Substitutions in a minibinder against an LprI family lysozyme inhibitor

The target was a lysozyme inhibitor LprI family protein from Photobacterium kishitanii.

Target sequence: MSKVYLFFLLLICFKSIASNNPCDTENGGVIAGYNCVNNKIIIAEKKLDKSYKEALLRINDESPKLITEFNFAQKEWRKYKDAECDFIGKSATDSPWQGVQIKECQLNMILLRAKYIDSVYFG

The starting design was an 86-residue helical minibinder: SAIQAVQEQGDILLELLPIALRQKNKNASEEQKEAYKKQYNDISFNFLQKMSEVQQSKLSEEEKVKEYAKLVAQFKEQIAKFIKSN

Predicted complex (target, then binder):
């Protein structure tokens, strides 16, 4: 790839690849970014709820006495998520994007938790 | 669009708030800086969350514009109080 083509790709990247971020709205500001991440959190929470409910069925079939411990673990995970993402927000500079960063942290943790629960062996 | 215009006003105010915080911090004690940072975070996060709740609501576009304008006006008042307080 020529140096000129790479340079034009970088210019296109400022507009096109920056907009490849799921919530990077080139024509939007902080409010649009915040709304976008919150909308994705709604979807991610539905995925987590489905994963969690399906896991409860597996636990009930294999080791029903462990349902209480699983529910306790999920409750503690939610506290951890809130504390971790609050820490991430407090570590950021005084930027109008701080709220978006907190929500991005929450989104990522919810998706990872759902993936983890889907893959965990209960038997 | 009318939604974009109101959101642009809100974005301008969001950029004003850290400037106000820096001004308040110029002669502030460490205890005051901590209190100001908490007020700053509470004001901005509450505003963003309320705007997002309106966006997610089932209100009509016209009703959403009205609610956004109300929230932006309230946010502007909160910033003014933050600037004037000690």
């Amino acid at each position: 790839m020529s140096k000129v083509y790479l340079f034009f790709l970088l210019l296109i990247c400022f507009k096109s690849i920056a907009s490849n971020n799921p919530c990077d709205t080139e024509n939007g500001g902080v409010i649009a970014g915040y709304n976008c991440v919150n909308n994705k959190i709604i979807i991610a929470e539905k995925k987590l709820d489905k994963s969690y409910k399906e896991a409860l069925l597996r636990i009930n079939d294999e080791s029903p006495k462990l349902i209480t411990e699983f529910n306790f673990a999920q409750k503690e995970w939610r506290k951890y998520k809130d504390a971790e993402c609050d820490f991430i927000g407090k570590s950021a500079t005084d930027s109008p994007w701080q709220g978006v960063q907190i929500k991005e942290c929450q989104l990522n943790m919810i998706l990872l938790r759902a993936k983890y629960i889907d893959s965990v062996y209960f038997g | 669009s009318a939604i974009q215009a109101v959101q642009e006003q809100g974005d301008i105010l969001l950029e004003l708030l850290p400037i106000a915080l820096r001004q308040k911090n110029k002669n502030a004690s460490e205890e005051q800086k901590e209190a100001y940072k908490k007020q700053y975070n509470d004001i901005s996060f509450n505003f963003l969350q309320k705007m997002s709740e309106v966006q997610q609501s089932k209100l009509s576009e016209e009703e959403k514009v009205k609610e956004y304008a109300k929230l932006v006006a309230q946010f502007k008042e909160q910033i003014a109080k933050f600037i004037k307080s000690n």

The site on the target comprised a helical face bearing Val30, Ile31, Tyr34, Asn35 and Asn38, a loop from Thr93 to Pro96, and a helical stretch from Gln98 to Lys103. The binder met it with helices 1 and 2. All structures and binding outcomes here were computed, not measured.

1. Modeling suggested that, upon Asn41→Thr and Leu48→Val in helix 2, the binder lost affinity relative to the start. Thr41 gained a hydrogen bond to target Gln98. However, leucine had packed against target Val30, Ile31 and Tyr34, whereas the shorter valine reached only Tyr34, perhaps leaving this nonpolar patch poorly covered.

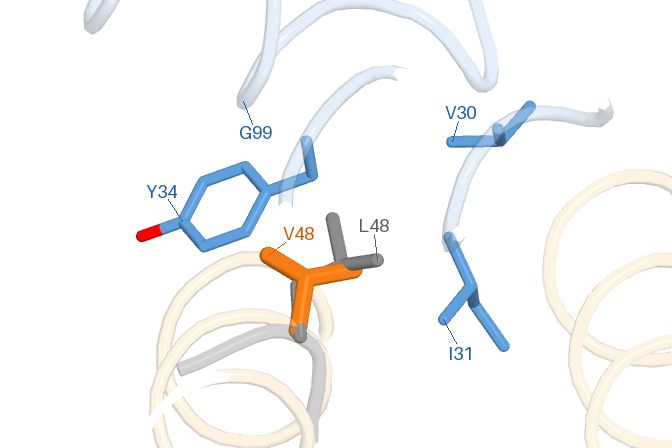
Leu48→Val near target Val30, Ile31 and Tyr34, with the old side chain gray, the new one orange and target residues blue. Each close-up shows one of several predicted models, with close polar atoms joined by dashes; the text goes by what most predictions agree on, which may be fewer bonds.

2. With Gln49→Glu and Ser52→Asn in helix 2, the design was predicted to come out ahead. Glu49 kept the hydrogen bond to target Tyr34, and its negative charge added a salt bridge to Lys103. Asn52 traded serine's hydrogen bond to target Asn38 for one to Asn35, while resting against Tyr34 and Asn38. Both were carried forward.

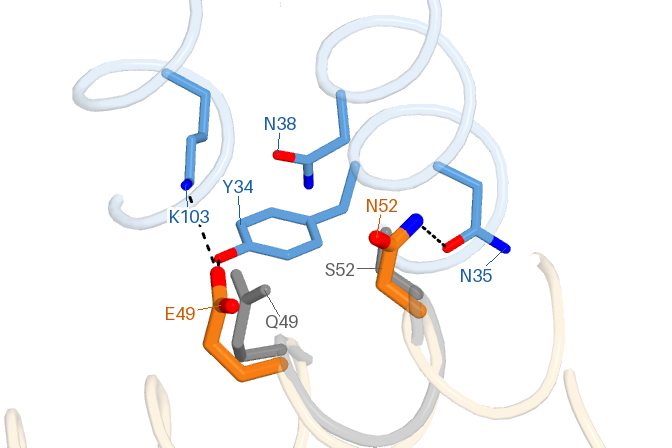
Ser52→Asn and Gln49→Glu near target Tyr34, Asn35, Asn38 and Lys103.

3. According to the model, Leu14→Asp, Tyr40→Arg and Phe47→Glu likely diminished binding greatly. The variant could not be placed reliably. Leu14 had covered target Val30 and Ile31, Phe47 had touched Ile31, and Tyr40 had hydrogen-bonded to the target's loop. Burying carboxylates against nonpolar side chains was a plausible cost.

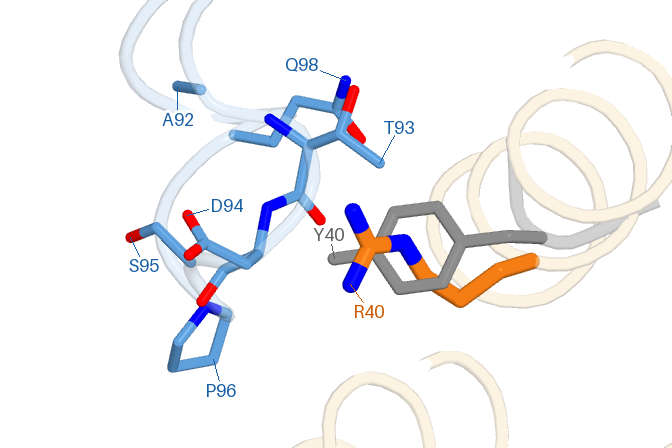
Tyr40→Arg, overlaid on the earlier pose, near target Thr93, Asp94 and Ser95.

4. The variant with Phe45→Met, Leu48→Ile and Glu49→Met showed a large predicted loss in affinity. Met45 kept only target Gly99, giving up Tyr34 and Ile102. Ile48, branched closer to the backbone than leucine, exchanged target Ile31 for Val30. Met49 could supply neither of glutamate's polar bonds. These possible costs could not be separated.

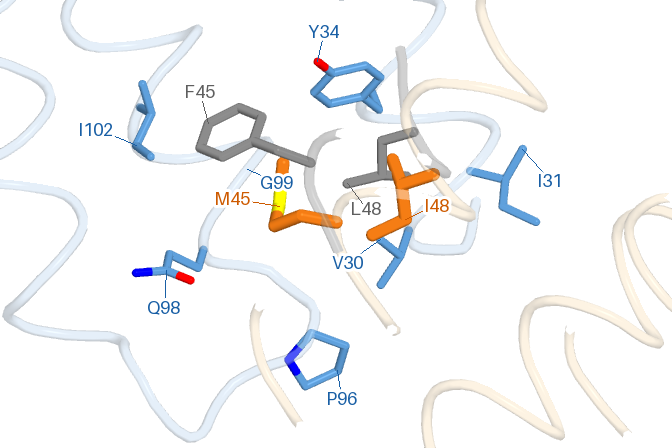
Leu48→Ile and Phe45→Met near target Val30, Ile31, Tyr34, Gly99 and Ile102.

5. Once Lys37→Ser and Gln55→Ser were in the sequence, computed affinity was about unchanged. The short serines gave up packing against target Thr93 and most of the contact with Asn35, respectively, suggesting that these peripheral contacts contributed little. Neither was kept.

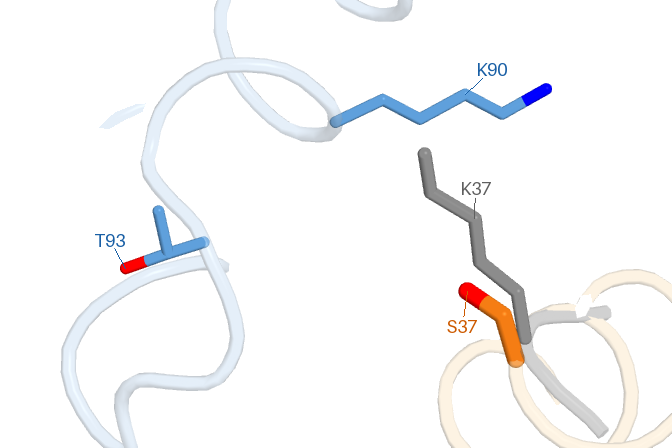
Lys37→Ser near target Lys90 and Thr93.

6. After Arg22→Phe and Gln56→Asn, the binder was expected to lose affinity relative to the running best. Arg22 had only grazed target Asp94, and Phe22 found no lasting partner. Position 56 stayed marginal. Binder Glu15 and Pro18 lost their packing on the target's loop, although other loop contacts formed, so the cause was unclear.

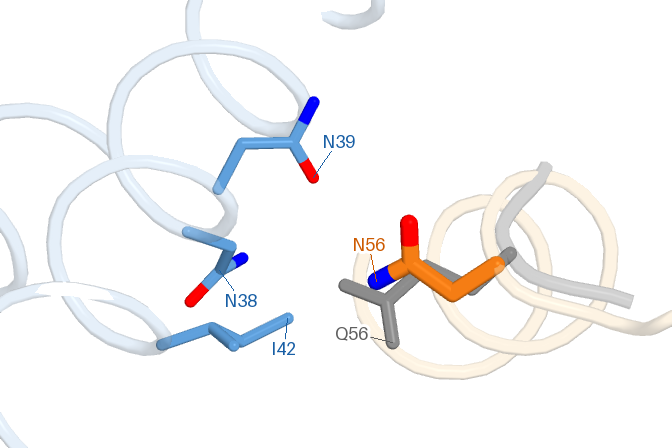
Gln56→Asn near target Asn38, Asn39 and Ile42.

7. Modeling suggested that, upon Glu15→Tyr and Glu49→Arg, the binder roughly retained its affinity. Tyr15 in helix 1 kept glutamate's contact with target Pro96, reached Val30 and hydrogen-bonded to Trp97. Arg49 lost the bonds to target Tyr34 and Lys103. A gain may have offset a loss, or both may have been minor. The running best stood.

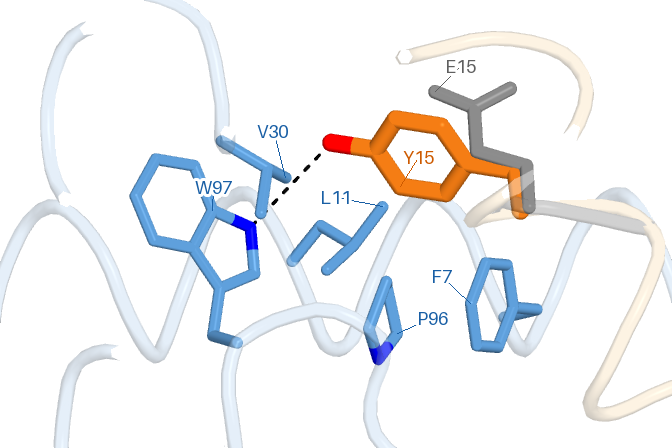
Glu15→Tyr, with the old binder overlaid on the new pose, near target Val30, Pro96 and Trp97.

8. With Gln39→Ser, Tyr40→Lys and Tyr68→Thr, the design was predicted to finish ahead of the running best. Tyr40 had hydrogen-bonded to the backbone of target Thr93 and Ser95. The flexible, positive lysine instead formed a salt bridge with Asp94 and a hydrogen bond to Gln98. Binder positions 39 and 68 made no lasting target contact, though indirect effects remained possible. All three were carried forward.

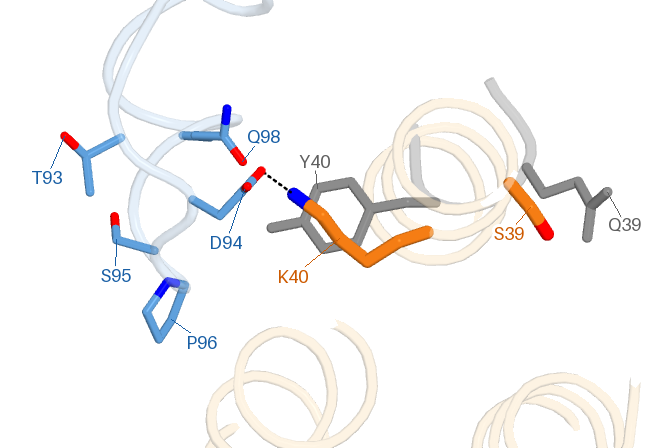
Tyr40→Lys and Gln39→Ser near target Thr93, Asp94, Ser95 and Gln98.

9. From what the model said, Leu48→Lys and Glu49→Val likely weakened binding severely. No dependable complex emerged. Lysine would have brought a charge to the nonpolar patch at target Ile31 and Tyr34, while valine could not have preserved glutamate's bonds to Tyr34 and Lys103.

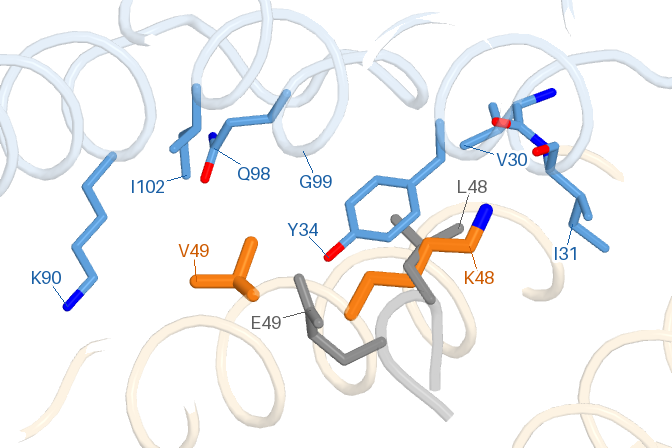
Leu48→Lys and Glu49→Val near target Val30, Ile31 and Tyr34.

10. The variant with Asp11→Val and Asn52→Ser suffered a large computed loss in affinity. Its position on the target was uncertain. Asp11 in helix 1 had hydrogen-bonded to the backbone of target Val30 and Ile31, which a valine side chain cannot do. Because serine at 52 had been compatible with the starting complex, Val11 was the stronger suspect.

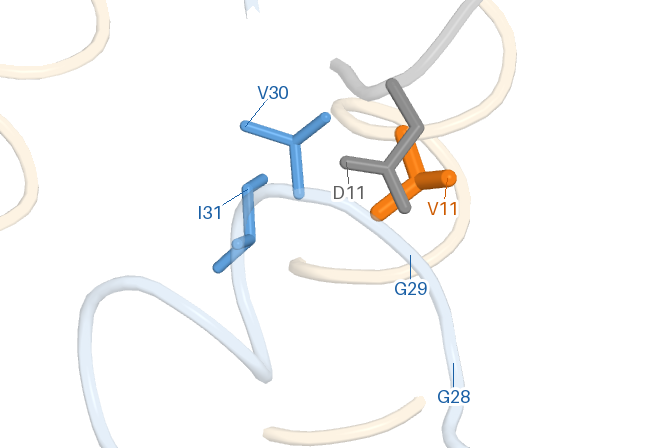
Asp11→Val near target Gly29, Val30 and Ile31.

11. Once Phe45→Ser and Gln56→Asn were introduced, predicted affinity was lower. Serine gave up the ring's packing on target Gln98, Gly99 and Ile102, and the shortened amide at 56 lost a hydrogen bond to target Asn39. Asn56 had also appeared in trial 6, so the decline could not be assigned to position 45 alone.

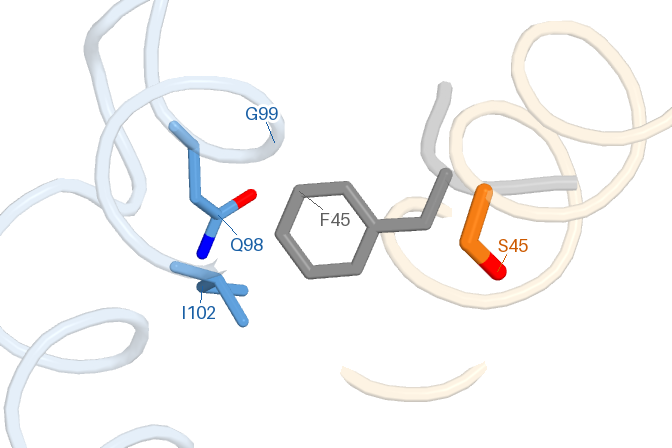
Phe45→Ser near target Gln98, Gly99 and Ile102.

12. After Gly10→His and Leu14→Met in helix 1, modeled affinity fell far below that of the running best. The model found no convincing placement. Gly10 had lain close to target Ile31, perhaps leaving no room for a ring, and methionine may have fitted Val30 and Ile31 less well than leucine.

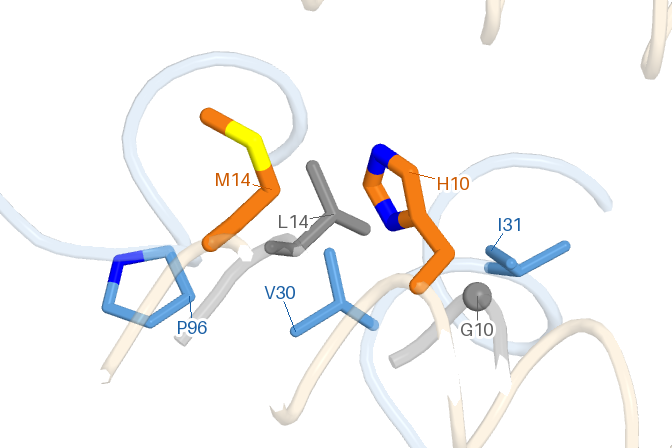
Leu14→Met and Gly10→His, overlaid on the earlier pose, near target Val30, Ile31 and Pro96.

13. Modeling suggested that, upon Lys37→Gly and Asn41→Ser, the binder gained affinity. Glycine gave up a hydrogen bond to the backbone of target Lys90, while Ser41 bonded to Gln98, which asparagine had merely brushed. Binder Lys40 exchanged its salt bridge for hydrogen bonds to the backbone of target Thr93 and Ser95. Smaller neighbors may have let it settle against the loop. Both substitutions were carried forward.

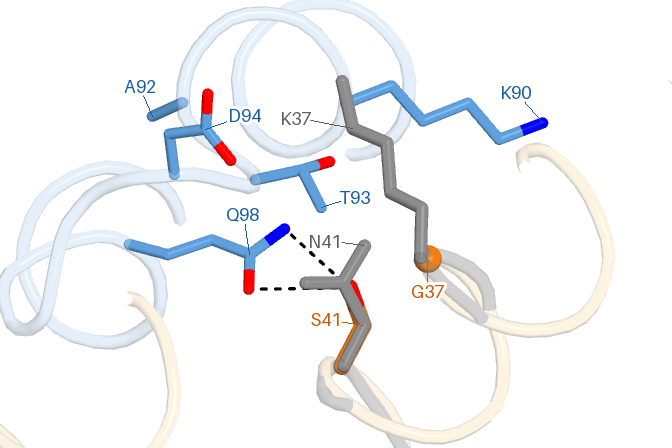
Asn41→Ser and Lys37→Gly near target Lys90, Thr93, Asp94 and Gln98.

14. With Glu15→Asp and Gln55→Tyr, the design was expected to fall behind the running best. Tyr55 packed on target Asn35 as glutamine had, but the shorter Asp15 scarcely reached Pro96. Reduced contact with the loop was one possible explanation.

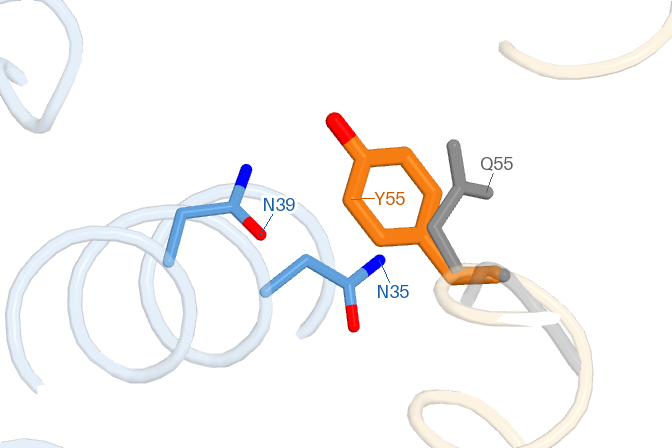
Gln55→Tyr near target Asn35 and Asn39.

15. According to the model, Gln4→Glu and Leu48→Ala likely diminished binding sharply. Position 4 lost only a faint contact with target Asn27. Ala48 still touched target Tyr34 but missed Ile31, as valine and isoleucine had, making lost nonpolar packing the likelier cause.

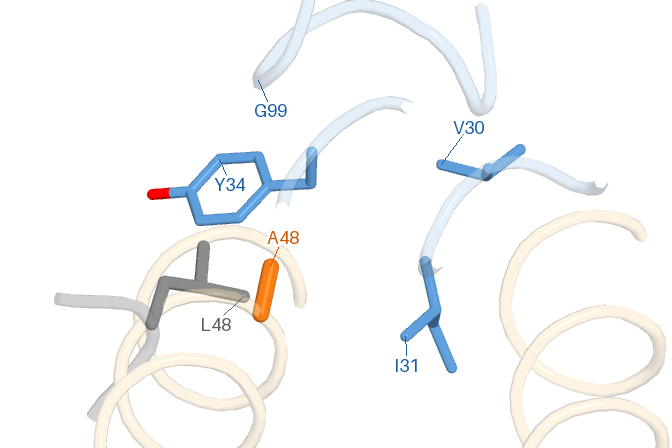
Leu48→Ala near target Val30, Ile31 and Tyr34.

16. The variant with Phe45→Asn and Val65→Thr showed little change in predicted affinity. Position 65, in helix 3, made no lasting target contact. Phenylalanine had packed on target Tyr34, Gly99, Ile102 and Lys103, whereas asparagine only skimmed that surface. The contacts did not explain this tolerance, but the ring appeared dispensable here. Neither substitution was kept.

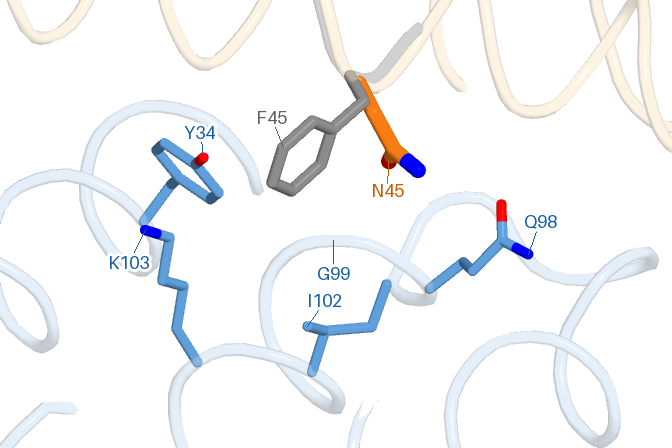
Phe45→Asn near target Tyr34, Gly99, Ile102 and Lys103.

17. Once Gln7→Phe, Leu14→Asn and Gln56→Arg were in the sequence, computed affinity was much lower. No reliable arrangement was found. Gln7 and Leu14 had both packed on target Ile31, while Gln56 had been marginal. Added bulk at 7 or polarity at 14 could have disrupted that packing.

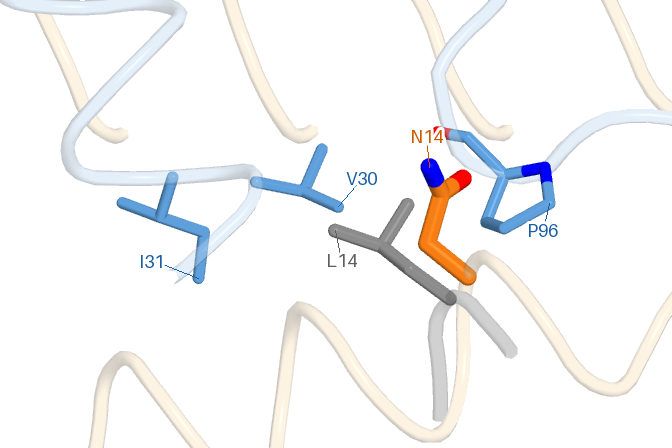
Leu14→Asn, overlaid on the earlier pose, near target Val30, Ile31 and Pro96.

18. After Ser41→Tyr, Ser44→Thr and Gln56→Leu, the binder was predicted to lose affinity relative to the running best. Tyr41 replaced the hydrogen bond to target Gln98 with one to Asp86 and packed on Gln98 and Ile102. Thr44 lost a faint contact with Gln98, and Leu56 reached target Ile42. The added contacts did not account for the decline, though crowding near the loop was conceivable.

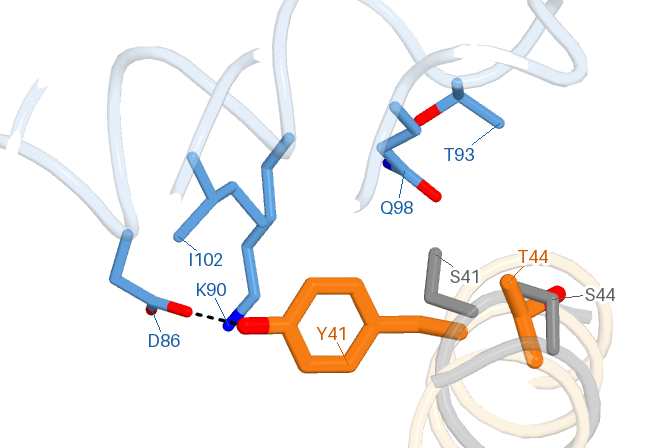
Ser41→Tyr and Ser44→Thr near target Asp86, Gln98 and Ile102.

The best design came from trial 13 and combined Lys37→Gly, Gln39→Ser, Tyr40→Lys, Asn41→Ser, Gln49→Glu, Ser52→Asn and Tyr68→Thr. It was predicted to bind far better than the start, with a confidently modeled interface.

Final sequence: SAIQAVQEQGDILLELLPIALRQKNKNASEEQKEAYGKSKSDISFNFLEKMNEVQQSKLSEEEKVKETAKLVAQFKEQIAKFIKSN

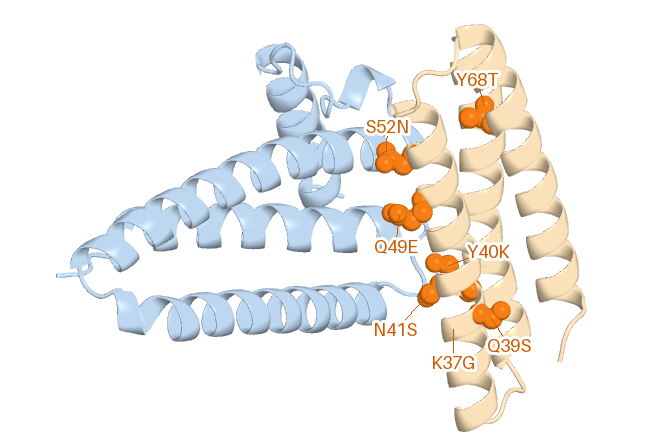
The final complex, with the target pale blue, the binder pale orange and side chains that differ from the start as orange spheres.

The predictions favored a close nonpolar fit over target Val30, Ile31 and Tyr34, provided by binder Leu14 and Leu48 with support from Phe47 and Met51. Beside it, they favored Asp11 bonding to the target backbone and a small residue at position 10. Around this core they favored polar partners: Glu49 for target Tyr34 and Lys103, Asn52 for Asn35 and Asn38, and Lys40 with a small Ser41 for the loop and Gln98. Binder positions 37, 45 and 55 accepted smaller polar residues in some combinations.

The changes to avoid were charge, shortening or altered shape at binder positions 14 and 48, and loss of the hydrogen-bonding side chain at 11. Because substitutions always came in groups, these preferences remained inferences, but every variant that replaced Asp11, Leu14 or Leu48 was predicted to bind less well.